Editing a minibinder against a LysR family substrate-binding protein

The target is a LysR family transcriptional regulator substrate-binding protein from Adlercreutzia muris, possibly a single domain of it: MRAQLDFMLEVEHIARPGYEGLVFPGADVWGVYPLPDTPLAGKTSVRPEDLVGEPLIVSRQFLKSGFLKQWAGECYASIKPAVSTDIFPSHWRRLVEGRVGHMLGYLYFQNEEDSVLGSHGIPFDPPLETGNALIWKKGRPLSRASQVFLEELRRIVGGE

We start from this 86-residue minibinder: MTSKERIIEVLEELIETIKYLNKDGKKEEKKEVKELLEEAIKRIKENKDEDEEALHHAALSIMRKFKKNIAYIIYIIRLLFAMFAE

Co-folded model of the target and the binder:
């Protein structure tokens, strides 16, 4: 018997026919974790033109979302991700250690003591911020485990 | 890869990731979460829980530990659940 999950996490929740959702408060800030000892590493913000010709590590989800295209505008045609990958940080770590490219991601992996991805992430300019929502298929019964999970999550998100 | 093996891989990744979360994380909380995740992996390997139940139990335990830090909760949920979309 193989496990199936009832939920997905959707970036920047858009009303999707056939789905229900729980919208999380707040927004994530996007940026670049640059390869060390490169010109990009010395910046305090990263504009689309700064990424032209640079090797980039991006998640497949971020590429498919269209947020990079929307943010980069006309520069997008000249921005060529070197690698698309999943969202596993250990996979990103290996790619960065191998100097495959600069990593595009959320700016909350900054731990100066133990950071493998560099000392800090550099925010995009103009800023890119995205929301999050947990979604599930409307009309399909949730498992008992999923019902308990969702009930507790609603309590945490709702502050009650 | 079986769903059991996939869930174990996700839980192991989360253990590794906890080390790198936030500059304000408390060492004791990170240790407790690590221990909860290790116990979940053990229960899956010993067939004591259904794979889905073990995953939700781990997620609930983590959410209760970090309930004041929504960004961590969102990240953890992203790691635990979005991976099965691929």
């Amino acid at each position: 018997m193989r496990a199936q999950l009832d939920f997905m996490l959707e970036v920047e929740h858009i009303a999707r026919p056939g789905y229900e959702g729980l919208v999380f408060p707040g927004a994530d800030v996007w940026g670049v974790y640059p390869l060390p000892d490169t010109p990009l590493a010395g910046k305090t913000s990263v504009r689309p033109e700064d990424l032209v010709g640079e090797p980039l590590i991006v998640s497949r989800q971020f590429l498919k979302s269209g947020f990079l295209k929307q943010w980069a505008g006309e520069c997008y045609a000249s921005i060529k991700p070197a690698v698309s990958t999943d969202i596993f940080p250990s996979h990103w770590r290996r790619l960065v250690e191998g100097r495959v490219g600069h990593m595009l991601g959320y700016l909350y992996f900054q731990n100066e003591e133990d950071s493998v991805l560099g000392s800090h992430g550099i925010p995009f300019d103009p800023p890119l911020e995205t929301g999050n929502a947990l979604i599930w298929k409307k009309g399909r019964p949730l498992s008992r485990a999923s019902q308990v999970f969702l009930e507790e999550l609603r309590r945490i998100v709702g502050g009650e | 890869m079986t769903s059991k093996e996939r869930i174990i891989e996700v839980l192991e990744e989360l253990i590794e990731t906890i080390k790198y979360l936030n500059k304000d994380g408390k060492k004791e909380e990170k240790k407790e979460v690590k221990e909860l995740l290790e116990e979940a992996i053990k229960r899956i390997k010993e067939n004591k829980d259904e794979d889905e139940e073990a995953l939700h139990h781990a997620a609930l335990s983590i959410m209760r530990k970090f309930k004041k830090n929504i960004a961590y909760i969102i990240y953890i949920i992203r790691l635990l659940f979005a991976m099965f979309a691929e």

Binder helix 1 lies along target F88, P89, S90 and R93. Helix 3 faces the target helix bearing A145, F149 and E152, and helix 4 reaches target L5, F24, D28 and Y106. Every structure and outcome here is a model's prediction, untested by experiment.

Step 1. We begin with Y20->V, E52->R, K67->M and R78->K. Y20 hydrogen-bonds to target R93, E52 to target S143, and K67 touches target I156. R78 forms a salt bridge with target D28 and hydrogen bonds with Y106 and N132. For binding, the set is predicted to be severely detrimental. No reliable pose emerges, so we cannot single out a cause, and we keep the starting design.

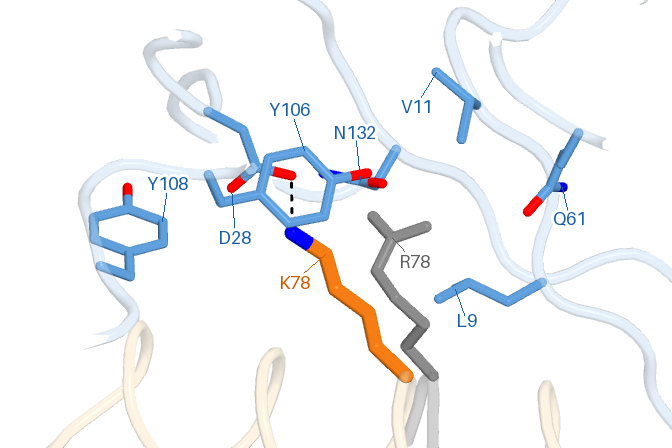
R78->K near target D28, Y106 and N132, with the old side chain gray, the new one orange and target residues blue. Dashes in these pictures mark polar contacts in a single prediction; some don't hold up in repeat predictions, and the text doesn't count them.

Step 2. Next come E13->Q and R78->M. E13 hydrogen-bonds to target S90, while R78 holds its polar partners and leans on target L9. In the model, the pair makes the binder less sticky, and we drop it. Again the pose is uncertain. Methionine cannot form a salt bridge, which may matter, but two residues have changed.

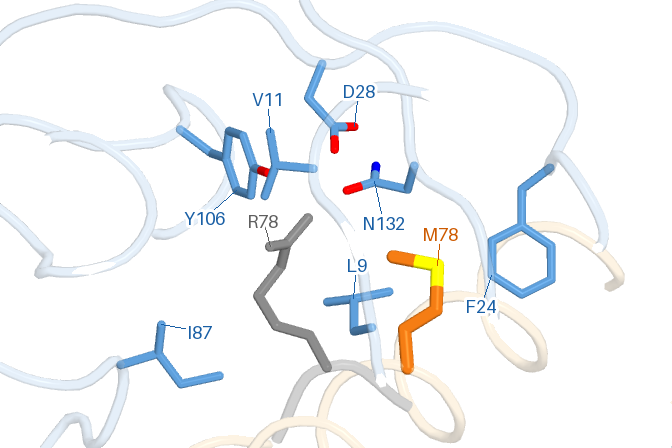
R78->M amid target L9, D28, Y106 and N132.

Step 3. Now we take Y20->V alone, replacing a ring that touches target R93 and V116. When it is modeled, the complex is about as stable as before, and we keep tyrosine. Valine reaches only V116. The R93 hydrogen bond seems dispensable here, so this edit alone is unlikely to explain step 1.

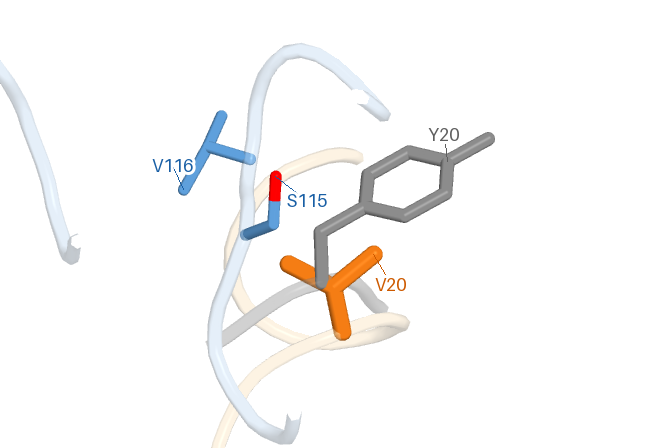
Y20->V beside target S115 and V116, with the old binder laid onto the new pose.

Step 4. The edits are E13->Y and L79->M. Both old residues touch target F88, and E13 also meets P89 and S90. The variant is predicted to be about as good a binder as the working design, which stays. Y13 rests on target P89, and M79 grazes I87. Binder E9 takes over the hydrogen bonds to target S90, perhaps offsetting the loss.

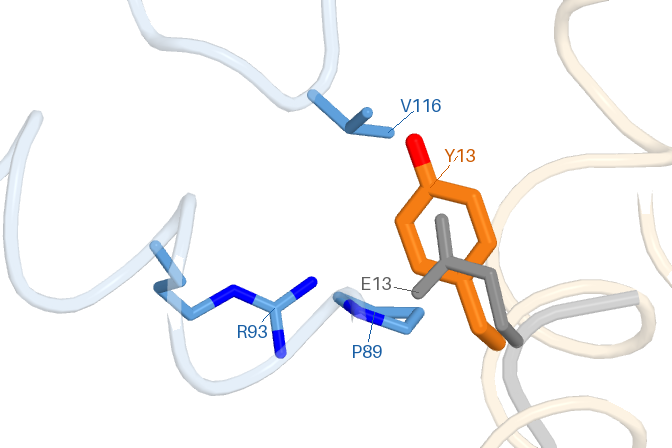
E13->Y near target P89, R93 and V116, with the old binder laid onto the new pose.

Step 5. We try T17->D, N22->F, G25->K and H56->L. T17 touches target P89, H56 lies against target A145, S146 and F149, and the other two have no steady partner. We'd expect binding to be stronger, and all four enter the working design. D17 hydrogen-bonds to the side chain and backbone of target S90, while L56 adds target L5 and F7. F22 only brushes target V116, and K25 stays free. The new bonds and wider nonpolar contact could both contribute.

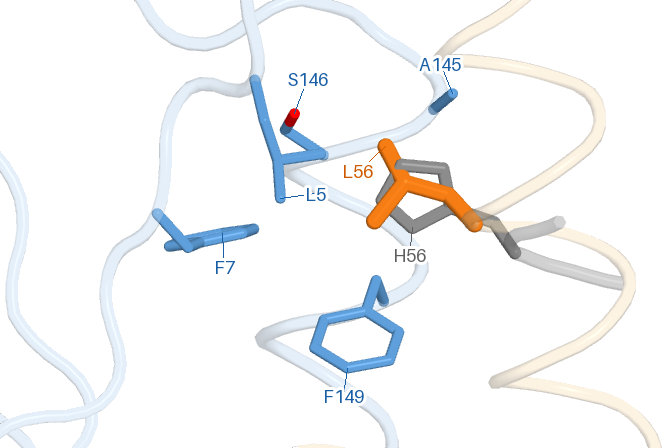
H56->L among target L5, F7, A145, S146 and F149.

Step 6. Here we have D24->Y and R64->Y. Binder D24 has no lasting target contact, whereas R64 pairs with target E152. The edits are predicted to be detrimental to binding, and we discard them. Y24 finds target E113, but Y64 has no stable partner. Giving up the salt bridge is a plausible cost, though it is not isolated.

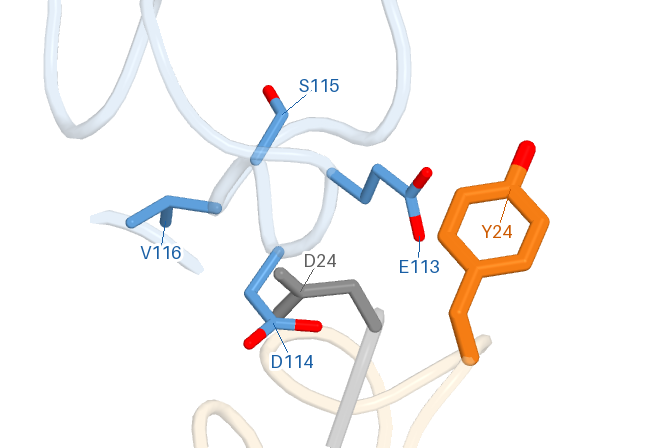
D24->Y beside target E113, D114, S115 and V116.

Step 7. R78->W changes a residue that touches target L9, I87 and Y106 and bonds to D28 and N132. It renders the modeled binder less sticky, so arginine stays. Tryptophan keeps the packing but loses both polar links. That suggests filling the space is insufficient, and fits steps 1 and 2, although even positively charged lysine was in a losing set.

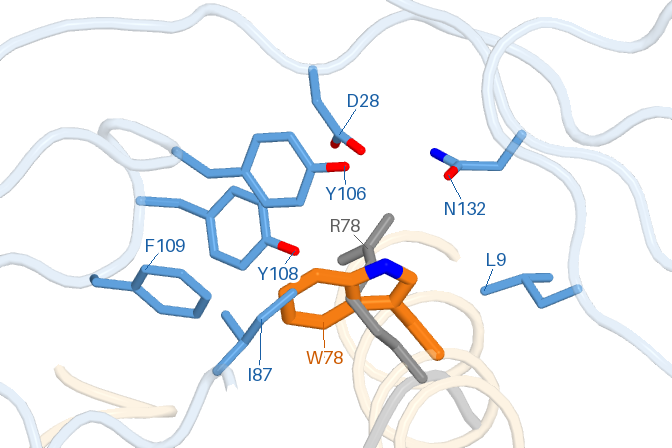
R78->W among target L9, D28, I87, Y106 and N132.

Step 8. E13->Q returns on its own, with E13 now touching target F88 and hydrogen-bonding to H91. When it is modeled, the complex is stabilized, and we adopt it. Q13 bonds to target S90, and binder L14 and D17 gain contact with target F88. The amide may help by keeping a hydrogen bond while removing a negative charge one turn from D17. Suspicion in step 2 shifts toward R78->M, though the background differed.

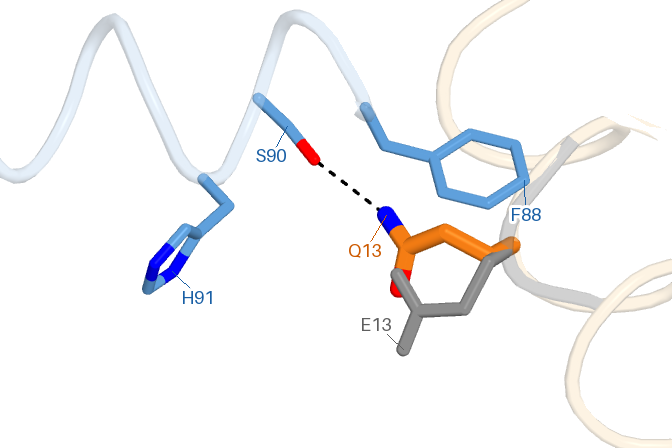
E13->Q beside target F88, S90 and H91.

Step 9. We make Q13->I and A59->Y. Q13 contacts target F88 and S90, and A59 sits against target F149. The variant is predicted to be a far worse binder than the working design, and is set aside. I13 retains F88 but loses the hydrogen bond, and Y59, despite its size, hardly meets F149. The ring may fit poorly where a methyl group sat, but either edit could be responsible.

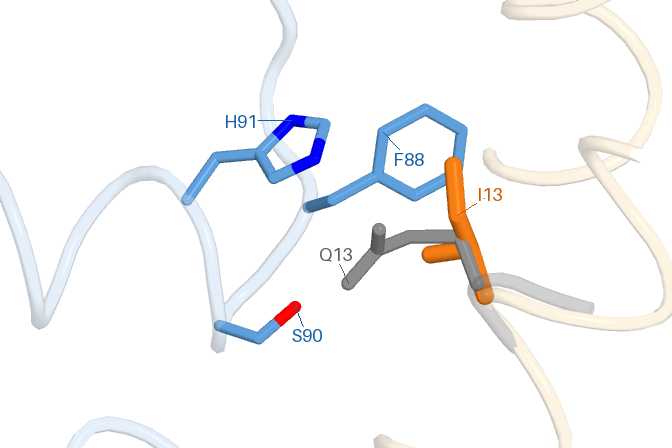
Q13->I beside target F88, S90 and H91.

Step 10. The edits are E16->Q and L56->Q. E16 only skims target S90 and R94, while L56 nestles among target L5, F7, A145, S146 and F149. We'd expect weaker binding, so neither is kept. Q16 has no steady contact. Q56 hydrogen-bonds to target S146 and keeps F149 but loses the rest, probably a poor trade in this largely nonpolar patch.

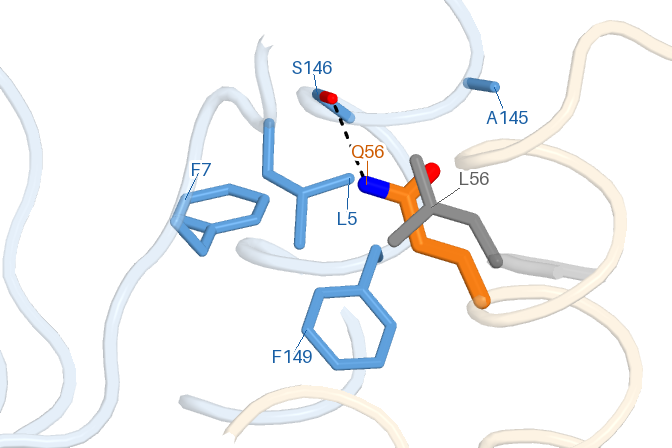
L56->Q among target L5, F7, A145, S146 and F149.

Step 11. A71->R lengthens a side chain that touches target F109. For binding, it is predicted to be roughly neutral, and alanine stays. Arginine touches the same ring and finds no charged partner, so its extra length apparently adds little.

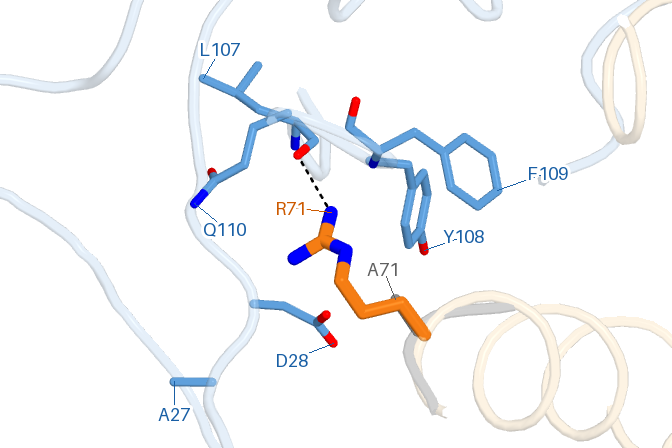
A71->R near target D28, Y108 and F109.

Step 12. We pair L56->M with F84->I. L56 occupies the patch around target F7 and F149, and F84 touches target A3 and L5. In the model, they make the binder stickier, and both join the working design. M56 retains target F7, A145 and F149, I84 retains L5, and binder K23 gains a hydrogen bond to the target D114 backbone. Both edited residues touch less than before, so their contacts don't explain the gain.

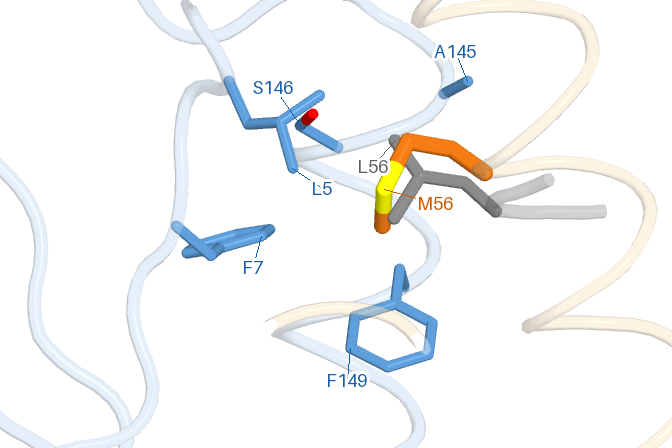
L56->M among target L5, F7, A145, S146 and F149.

Step 13. Now come L21->V and M63->I. L21 touches target P89, and M63 spans target F149, E152, L153 and I156. When they are modeled, the complex is stabilized, and we carry both forward. V21 keeps P89, while I63 narrows to F149 and L153. Compact, branched side chains may fit more neatly, but the contacts offer no clear reason.

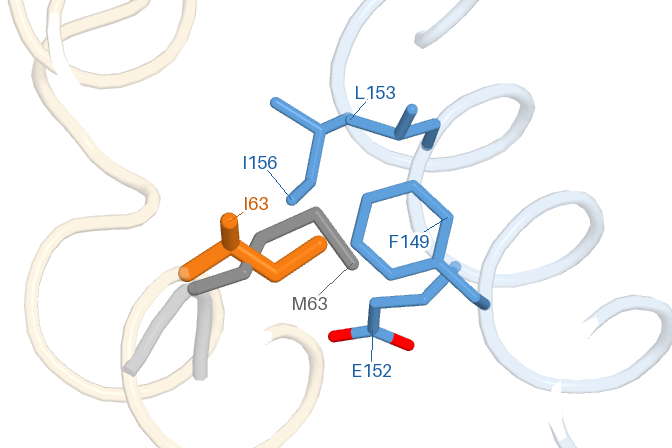
M63->I against target F149, E152, L153 and I156.

Step 14. D17->A trims a residue that touches target F88 and P89 and hydrogen-bonds to S90. The variant is predicted to be a worse binder than the working design, so aspartate stays. Alanine holds only P89, and binder Y20 loses target P89 and S90. This suggests that D17 steadies helix 1 and supports its part in step 5.

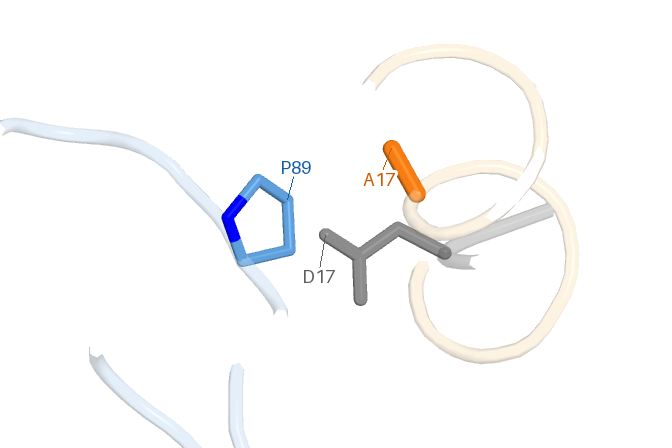
D17->A beside target P89, with the old binder laid onto the new pose.

Step 15. We try K26->Y and A85->N. K26 has no regular partner, and the A85 backbone hydrogen-bonds to target R2. We'd expect binding to be weaker, and we keep neither. Y26 stays free, while N85 touches target L5 and bonds to the F7 backbone. Binder R78 loses its hydrogen bond to target Y108, which might contribute, but the cause is unclear.

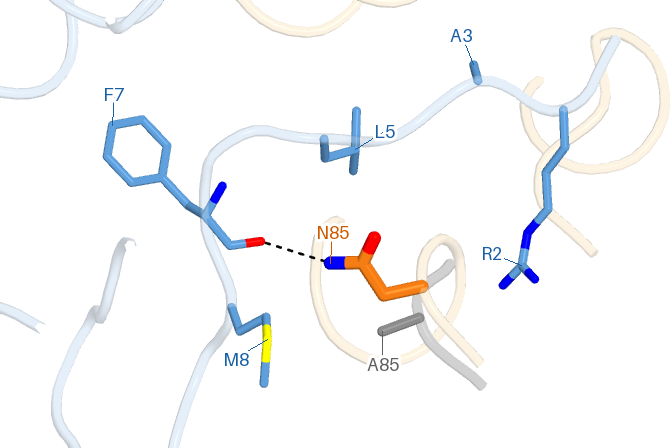
A85->N near target R2, A3, L5 and F7.

The best design is the one from step 13, carrying E13->Q, T17->D, L21->V, N22->F, G25->K, H56->M, M63->I and F84->I. Its modeled interface is confident, and it is predicted to bind far better than the starting design: MTSKERIIEVLEQLIEDIKYVFKDKKKEEKKEVKELLEEAIKRIKENKDEDEEALMHAALSIIRKFKKNIAYIIYIIRLLFAMIAE

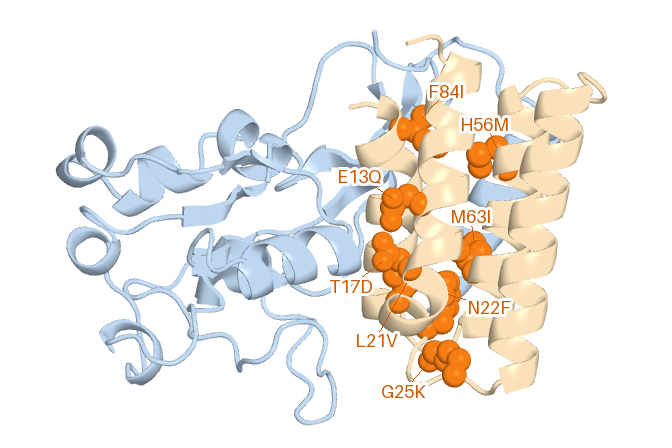
The final complex, with the target pale blue, the binder pale orange and side chains that differ from the start as orange spheres.

So what does this target want? The predictions favor specific polar partners alongside a nonpolar surface. Single edits give the firmest evidence: arginine at binder position 78 for target D28 and N132, aspartate at 17 for target S90, and glutamine rather than glutamate at 13.

Grouped edits point, less firmly, to methionine or leucine at binder position 56, alanine at 59 and isoleucine at 63, all against target F149. They also favor valine at 21 on target P89, isoleucine at 84 on target L5, and arginine at 64 opposite target E152. Binder I74, I77 and F81 supply further nonpolar contact, but were never varied. Positions 20 and 71 each tolerate the one substitution tried.

The predictions argue against trading away the polar bonds at binder positions 17 and 78 and, more tentatively, against a polar side chain at 56 or a bulky ring at 59.